A lone tryptophan sits among the lysines, arginines and isoleucines of the site addressed here, on bacterial ribosomal RNA small subunit methyltransferase E. The binder is a 94-residue minibinder that meets this surface with its first two helices. All structures and effects on binding are computed predictions rather than measurements.

Target sequence: MPRFYIRPEFWDPKNLILCESESHHCLNVLRLKEGDEVSAFNGQGQEVQTEIEIAKKGQVQLKESHPIQSSKSKMQIALGQAIPKGKNMDLIIEKSTELGVSKIYPIISDRSIVRISSNELLKKQEKWQRVAIEACKQSGQNWLPEVKIPKKPEELFQFHQLEYDLLLIASLQKESKHFKEILSEYLGAHDQIEPSSVLMLIGPEGDFTPSEINLSMNFGFAPMTLGPIVLRSETAALFSLSILSYELS

Starting binder sequence: MTRAENIDELSLTGEFLRWNQAIEGADKEQNVEEQRESLERAAGYARELGMPELEELEGLRDRVEYGNPDAEAALLEAIALIEAMVARLQAEEQ

Structure prediction before any mutation:
């Protein structure tokens, strides 16, 4: 059954209308017609399973149906991902969405890039948000992770540290600890109460610089080892999310 | 826009294109369209600055097209041309 996204601000279970781009995909790419079974979701846990009522170009209308609400995970895991060179950012977004990530913070860690206009960064954010939407369509996820506008590491450290109970940064430094040790120390400092939210930072190929790691520690990030073998950036991201999801569930 | 602002915008566009070509999404057609749009802006700034390289830059922009096997090479040449223009302009402003 094809799935379509309706932004939450336009979500009305009594008047479900696909936007222009989703209507084009429905009619022109998938070649669906009135009476064909479809579903729609809003990325905030709501889904309807219904059919095409009116196959109007640019404004497909779905038959009214009773919405289903998916539960939101009590553990919120966010990924800060240094944008890898090459083609792996889309894969990281797709697979982290499947793993239930709540937010993705793209990180500009290449030091040769000193300035990028806000308009260009917004275009990248919009592209990557669409990758997450498509991943939700394919996986049946009803909770859409927010993909934030790309930022430099120092901006991320400054502005988002207070949103998360536990702050982690992948590091090859000798002081880095395994997650179980970090969690044990956290529990000892918090009356054995587990964190409700975690931000995990993954560096580019070659890792975050020692300067970047040291700066992050001033903002409360704990350096975490991912084991004795150096992982590629996309592998490190998915491995970390799997550990966190499994250990904190 | 002032001459200084046009130089700055051309420089910003070159930096973005260099960064953007180093990262790739799965949607190759959209990647090429973003690159072409940025080159169109760069050509606009070069035009306002009266740059002799304008026609060469416009020719390279036109080759950055989805389905053209030379699009990546044309992009790299266009980026190098923008960087050379900016370096010259900045040296003249000293």
């Amino acid at each position: 059954m094809p799935r379509f996204y309706i932004r939450p601000e336009f979500w009305d279970p009594k008047n479900l209308i696909l936007c222009e781009s989703e209507s084009h995909h429905c009619l022109n790419v998938l070649r669906l017609k009135e009476g064909d079974e479809v579903s729609a979701f809003n990325g905030q846990g709501q889904e309807v399973q219904t059919e095409i009522e009116i196959a109007k170009k640019g404004q497909v209308q779905l038959k009214e149906s009773h919405p289903i609400q998916s539960s939101k995970s009590k553990m919120q895991i966010a990924l800060g991902q240094a944008i890898p060179k090459g083609k792996n950012m889309d894969l990281i977004i797709e697979k982290s969405t499947e793993l239930g990530v709540s937010k993705i913070y793209p990180i500009i860690s290449d030091r040769s890039i000193v300035r990028i206009s806000s308009n260009e960064l917004l275009k990248k954010q919009e592209k990557w948000q669409r990758v997450a939407i498509e991943a939700c369509k394919q996986s049946g996820q009803n909770w859409l992770p927010e993909v934030k506008i790309p930022k430099k590491p120092e901006e991320l450290f400054q502005f988002h540290q207070l949103e998360y109970d536990l702050l982690l940064i992948a590091s090859l430094q000798k002081e880095s600890k395994h997650f179980k040790e970090i969690l044990s120390e956290y529990l000892g400092a918090h009356d054995q109460i587990e964190p409700s939210s975690v931000l995990m930072l993954i560096g580019p190929e070659g890792d975050f610089t020692p300067s970047e790691i040291n700066l992050s520690m001033n903002f409360g990030f704990a350096p975490m080892t991912l084991g004795p073998i150096v992982l590629r950036s996309e592998t490190a991201a998915l491995f970390s999310l799997s550990i966190l999801s499994y250990e904190l569930s | 826009m002032t001459r200084a602002e046009n130089i700055d915008e051309l420089s910003l566009t070159g930096e973005f294109l260099r960064w953007n070509q180093a990262i790739e999404g799965a949607d190759k057609e959209q990647n090429v369209e973003e690159q072409r749009e940025s080159l169109e802006r760069a050509a606009g700034y070069a035009r306002e600055l009266g740059m002799p390289e304008l026609e060469e830059l416009e020719g390279l922009r036109d080759r950055v097209e989805y389905g053209n096997p030379d699009a990546e090479a044309a992009l790299l040449e266009a980026i190098a041309l923008i960087e050379a223009m900016v370096a010259r302009l900045q040296a003249e402003e000293q």

At the outset, I23 of the binder's first helix rests against that tryptophan, target W128, while binder F16 and W19 cover nearby isoleucines. The second helix pairs its charges with target E120, K123 and K124. Each candidate is made from, and compared with, the best design so far, called the reference.

## Candidate 1: L12→K and A22→E

Against this target, L12→K and A22→E are together predicted to be favorable. Both lie in the first helix. Binder K12 leans on target R115 as the leucine does. Binder E22 keeps the backbone hydrogen bond to target G86 and adds a salt bridge to K85, despite approaching the like-charged D110. Elsewhere, binder F16 gains contact with target K124, while binder E24 loosens from target G86 and K87. The new bridge plausibly explains the gain, but neither substitution is isolated. Both are carried forward.

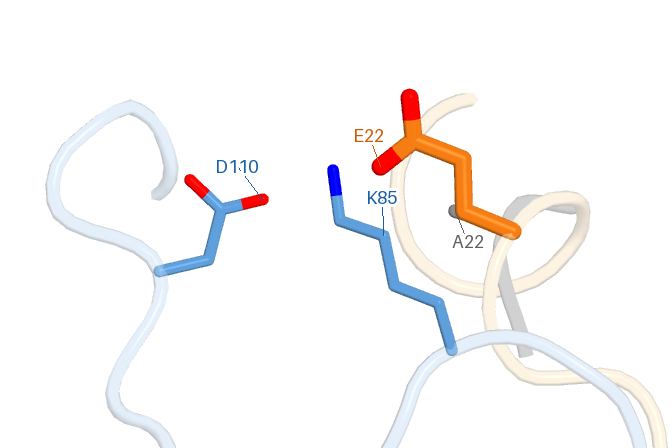
A22→E beside target K85 and D110, with the old side chain gray, the new one orange and target residues blue. Throughout, dashed lines are the polar contacts of just the one model drawn; the text follows the consensus of the predictions, so the two can differ.

## Candidate 2: E24→W

Due to E24→W, the modelled interaction is severely undermined. In the reference, this first-helix glutamate only grazes target G86 and K87; with tryptophan, the binder cannot be placed reliably. A bulky, uncharged ring may suit these lysine-rich surroundings poorly.

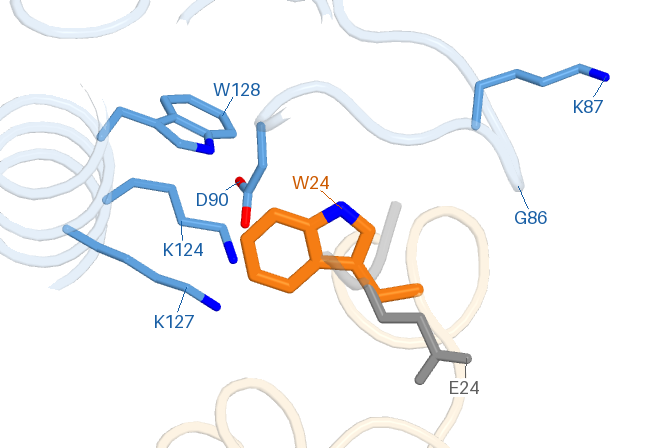
E24→W among target G86, K87, D90, K124, K127 and W128.

## Candidate 3: D8→F

D8→F is a large loss for predicted binding. Binder D8, early in the first helix, forms a salt bridge with target R115, which phenylalanine cannot do. No dependable complex emerges, so the missing charge pair is only a likely cause.

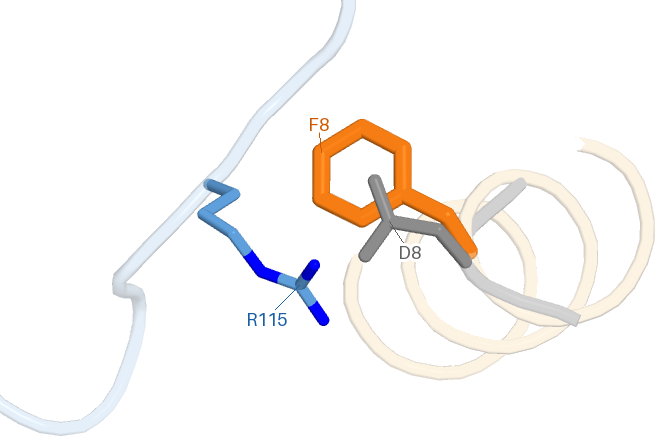
D8→F near target R115, with the candidate overlaid on the reference pose.

## Candidate 4: E22→D and E24→A

The pairing of E22→D with E24→A is computed to be strongly unfavorable. One substitution shortens the acid that reaches target K85, and the other removes a charge beside target G86 and K87. The binder's position becomes uncertain, and the two effects cannot be separated here.

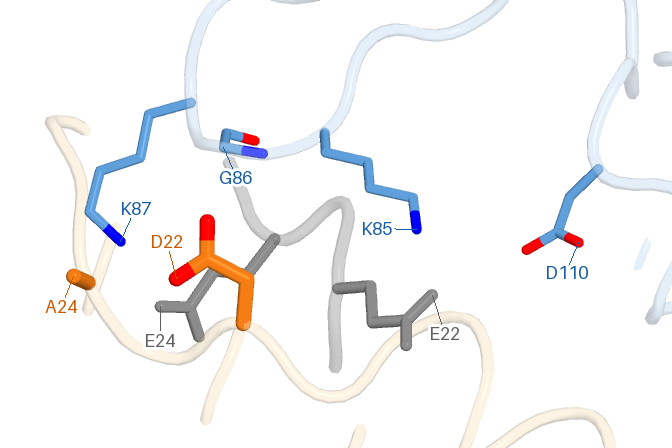
E22→D and E24→A superimposed on the reference pose, with target K85, G86, K87 and D110.

## Candidate 5: F16→D and D27→L

With F16→D and D27→L, the interaction is expected to be greatly weakened. Binder F16 lies against target I116, E120 and K124, whereas binder D27, in the loop, has no lasting partner. Trading an aromatic ring for an acid near target E120 looks costly, but no trustworthy structure results, and either substitution could contribute.

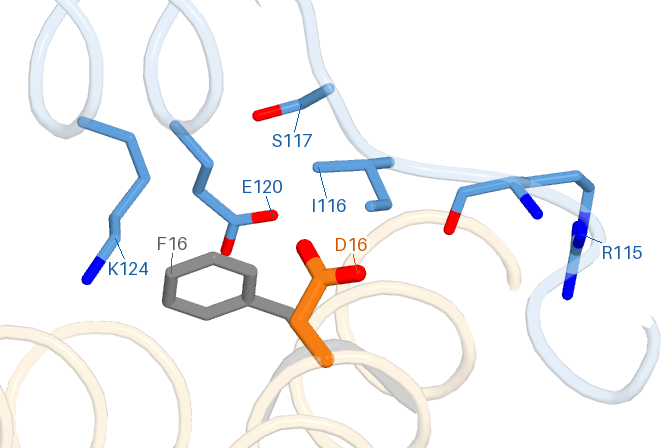
F16→D overlaid on the reference pose, near target I116, E120 and K124.

## Candidate 6: E22→D

E22→D alone is a heavy loss for modelled binding. Glutamate here bridges to target K85 and shares a backbone hydrogen bond with G86; aspartate leaves the binder without a settled position. The charge is unchanged, which suggests that the reach of one extra methylene group matters.

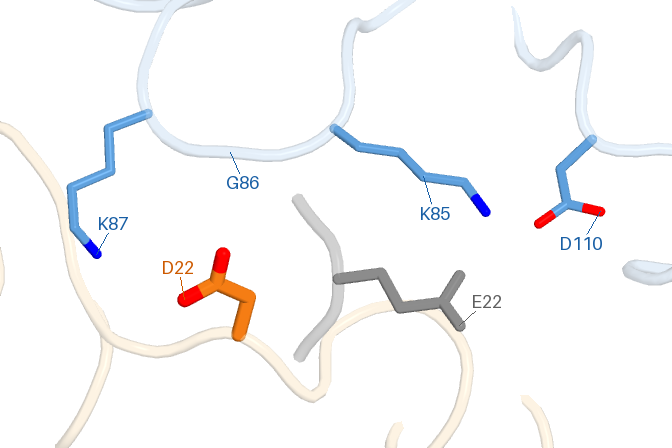
E22→D placed on the reference pose, beside target K85, G86, K87 and D110.

## Candidate 7: Q35→H

For Q35→H, the prediction is strongly favorable. Neither glutamine nor histidine at this second-helix position touches the target consistently, so direct contacts do not explain the result. Elsewhere, binder E22 settles against target K85, and binder E24 gains a salt bridge to target K124 while nearing the acidic D90. Binder R41 is no longer close to the like-charged target K123, and binder F16 loses contact with target K124. The effect may therefore be indirect. This candidate becomes the reference.

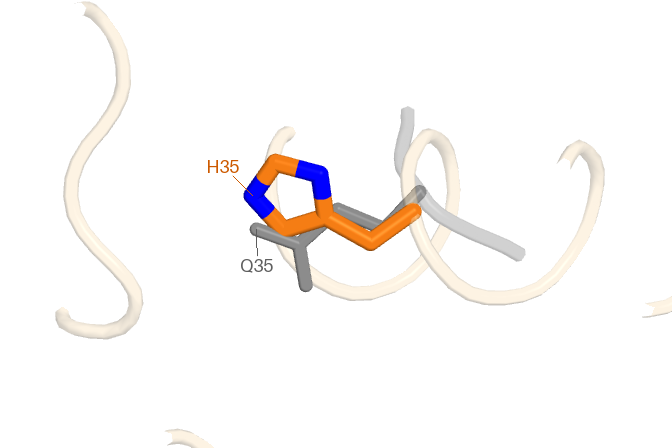
Q35→H, with no target residue near enough to be drawn.

## Candidate 8: F16→D

Due to F16→D, the predicted interaction is undermined. The phenylalanine covers target I116 and E120. Aspartate gains hydrogen bonds to target S117, but gives up I116 and sets a negative charge against E120. Binder E15 also loses its hydrogen bond to the backbone of target R115. The new polar bonds apparently fail to repay these costs.

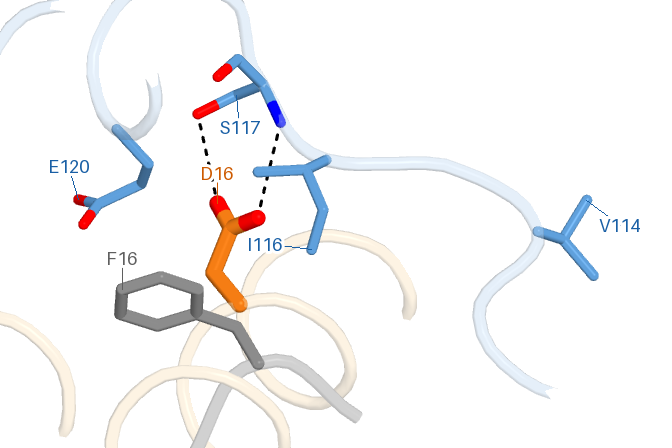
F16→D with target V114, I116, S117 and E120.

## Candidate 9: W19→L

W19→L is a major loss for computed binding. In the reference, this first-helix tryptophan spans target I83, V114, I116 and K124. Leucine yields no credible arrangement of the complex, probably because it is too small to cover the patch, hydrophobic though it is.

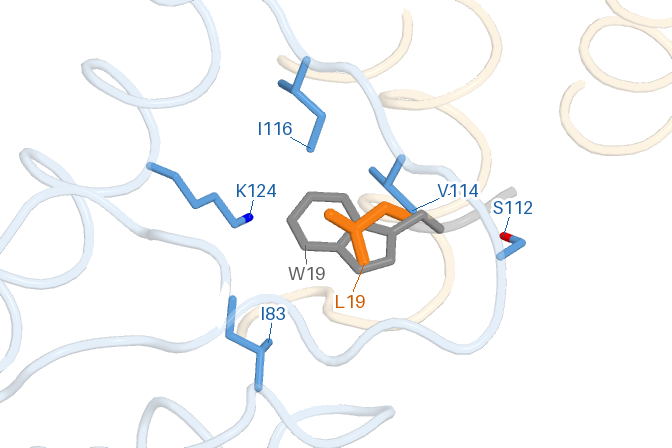
W19→L among target I83, S112, V114, I116 and K124.

## Candidate 10: E22→S

At this site, E22→S is modelled as unfavorable. Serine preserves the backbone bond to target G86, but offers K85 only a hydrogen bond in place of packing and a salt bridge. The bridge from binder E24 to target K124 also disappears. Taken with the aspartate result, this suggests that the position benefits from glutamate's combination of length and charge.

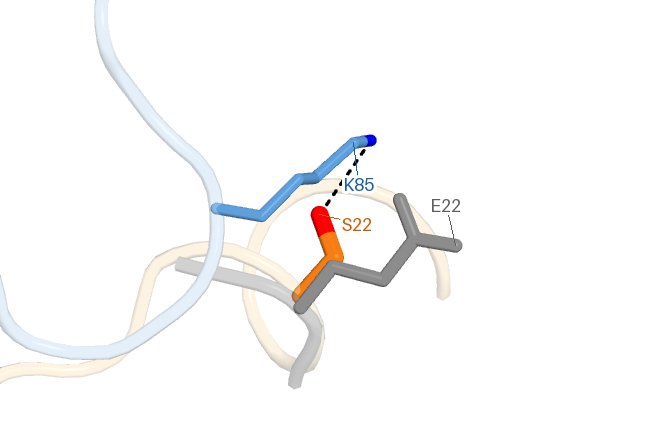
E22→S next to target K85.

## Candidate 11: W19→F

Owing to W19→F, the computed interaction is sharply weakened. Phenylalanine touches target I113 and I116, but relinquishes I83, V114 and K124, and a salt bridge from binder K28 to target D90 is lost. As with leucine, the likely shortcoming is size: a single ring cannot match the breadth of the indole.

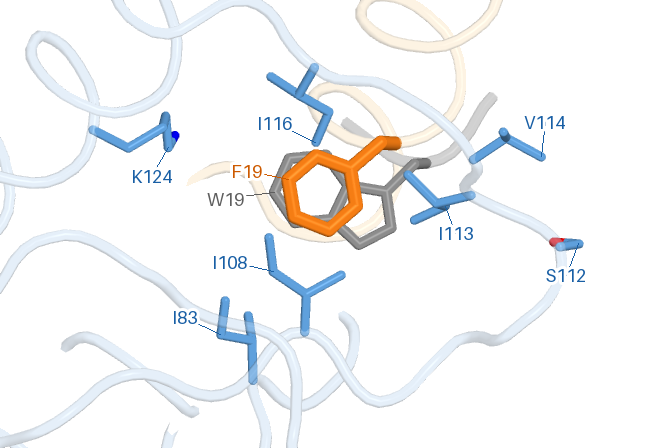
W19→F with target residues including I83, I113, V114, I116 and K124.

## Candidate 12: K12→W and R41→K

K12→W with R41→K is a large loss for expected binding. In the reference, binder K12 lies along target R115, and binder R41, in the second helix, bridges to target E120. Tryptophan might crowd the first contact and lysine might reach the second less well, but the binder's placement is too uncertain to tell, and neither is tested alone.

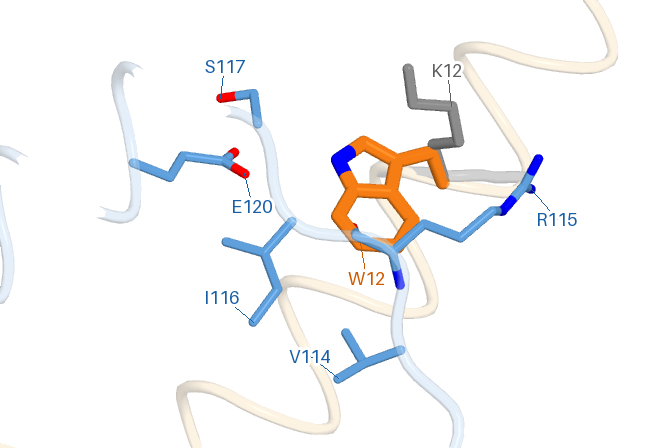
K12→W superimposed on the reference pose, near target V114, R115, I116, S117 and E120.

## Candidate 13: N31→W

N31→W is predicted to be highly unfavorable. The asparagine, in the binder's second helix, hydrogen-bonds to target K127. With tryptophan no well-defined complex is found, perhaps because the ring is too bulky for this polar contact.

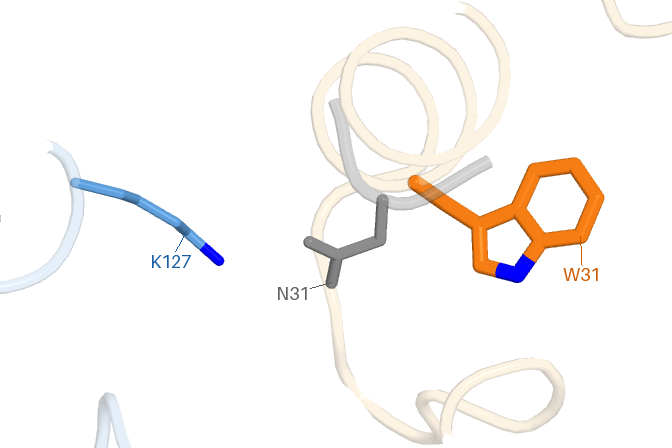
N31→W beside target K127.

## Candidate 14: N31→D

Due to N31→D, the modelled interaction is reinforced. The hydrogen bond to target K127 gives way to only a glancing contact, so the local contacts do not account for the gain. Aspartate keeps the size of asparagine, and its charge may complement the basic surface at longer range. The substitution is retained.

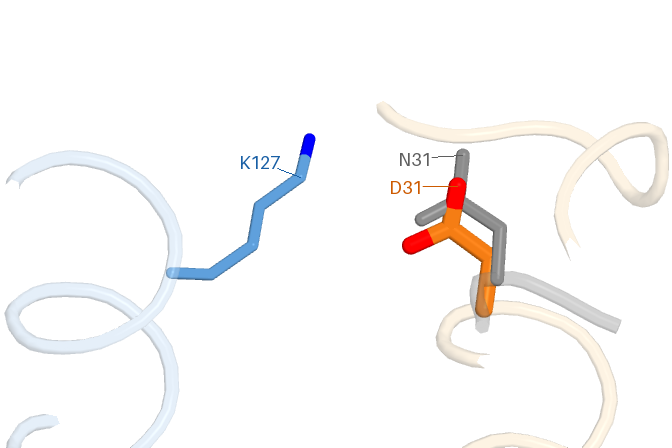
N31→D beside target K127.

## The resulting design

Candidate 14 is the best design overall. It carries L12→K, A22→E, N31→D and Q35→H, and its confidently modelled interface is predicted to be far better than the starting one.

Final binder sequence: MTRAENIDELSKTGEFLRWNQEIEGADKEQDVEEHRESLERAAGYARELGMPELEELEGLRDRVEYGNPDAEAALLEAIALIEAMVARLQAEEQ

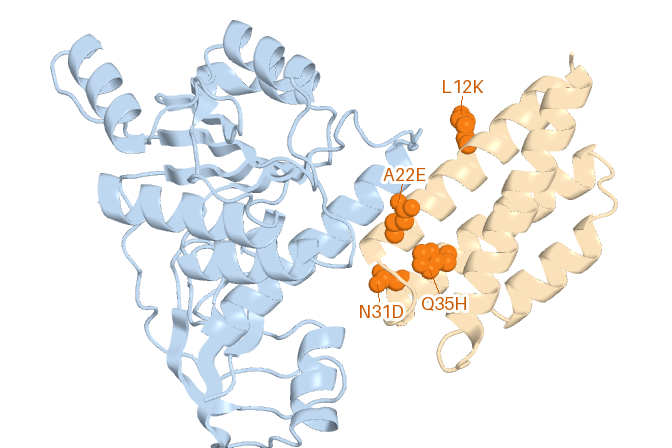
The whole final complex, with the target pale blue, the binder pale orange and side chains that differ from the start as orange spheres.

The predictions favor a hydrophobic center on the binder's first helix: tryptophan at 19 across target I83, V114 and I116, and phenylalanine at 16 over target I116. Binder I23 adds contact with target W128, although it is never varied.

Around this center, they favor acids facing the target's basic residues: aspartate at 8 for R115, a full-length glutamate at 22 for K85, glutamate at 24 for K124 and K127, and a compact aspartate at 31 near K127. Binder E34, E37 and R41 supply further salt bridges, and histidine is preferred at 35 without any steady contact. The changes to avoid, by these predictions, are shrinking residue 19 or 22, placing an acid at 16, and putting bulky aromatic rings at the polar positions 8, 24 and 31.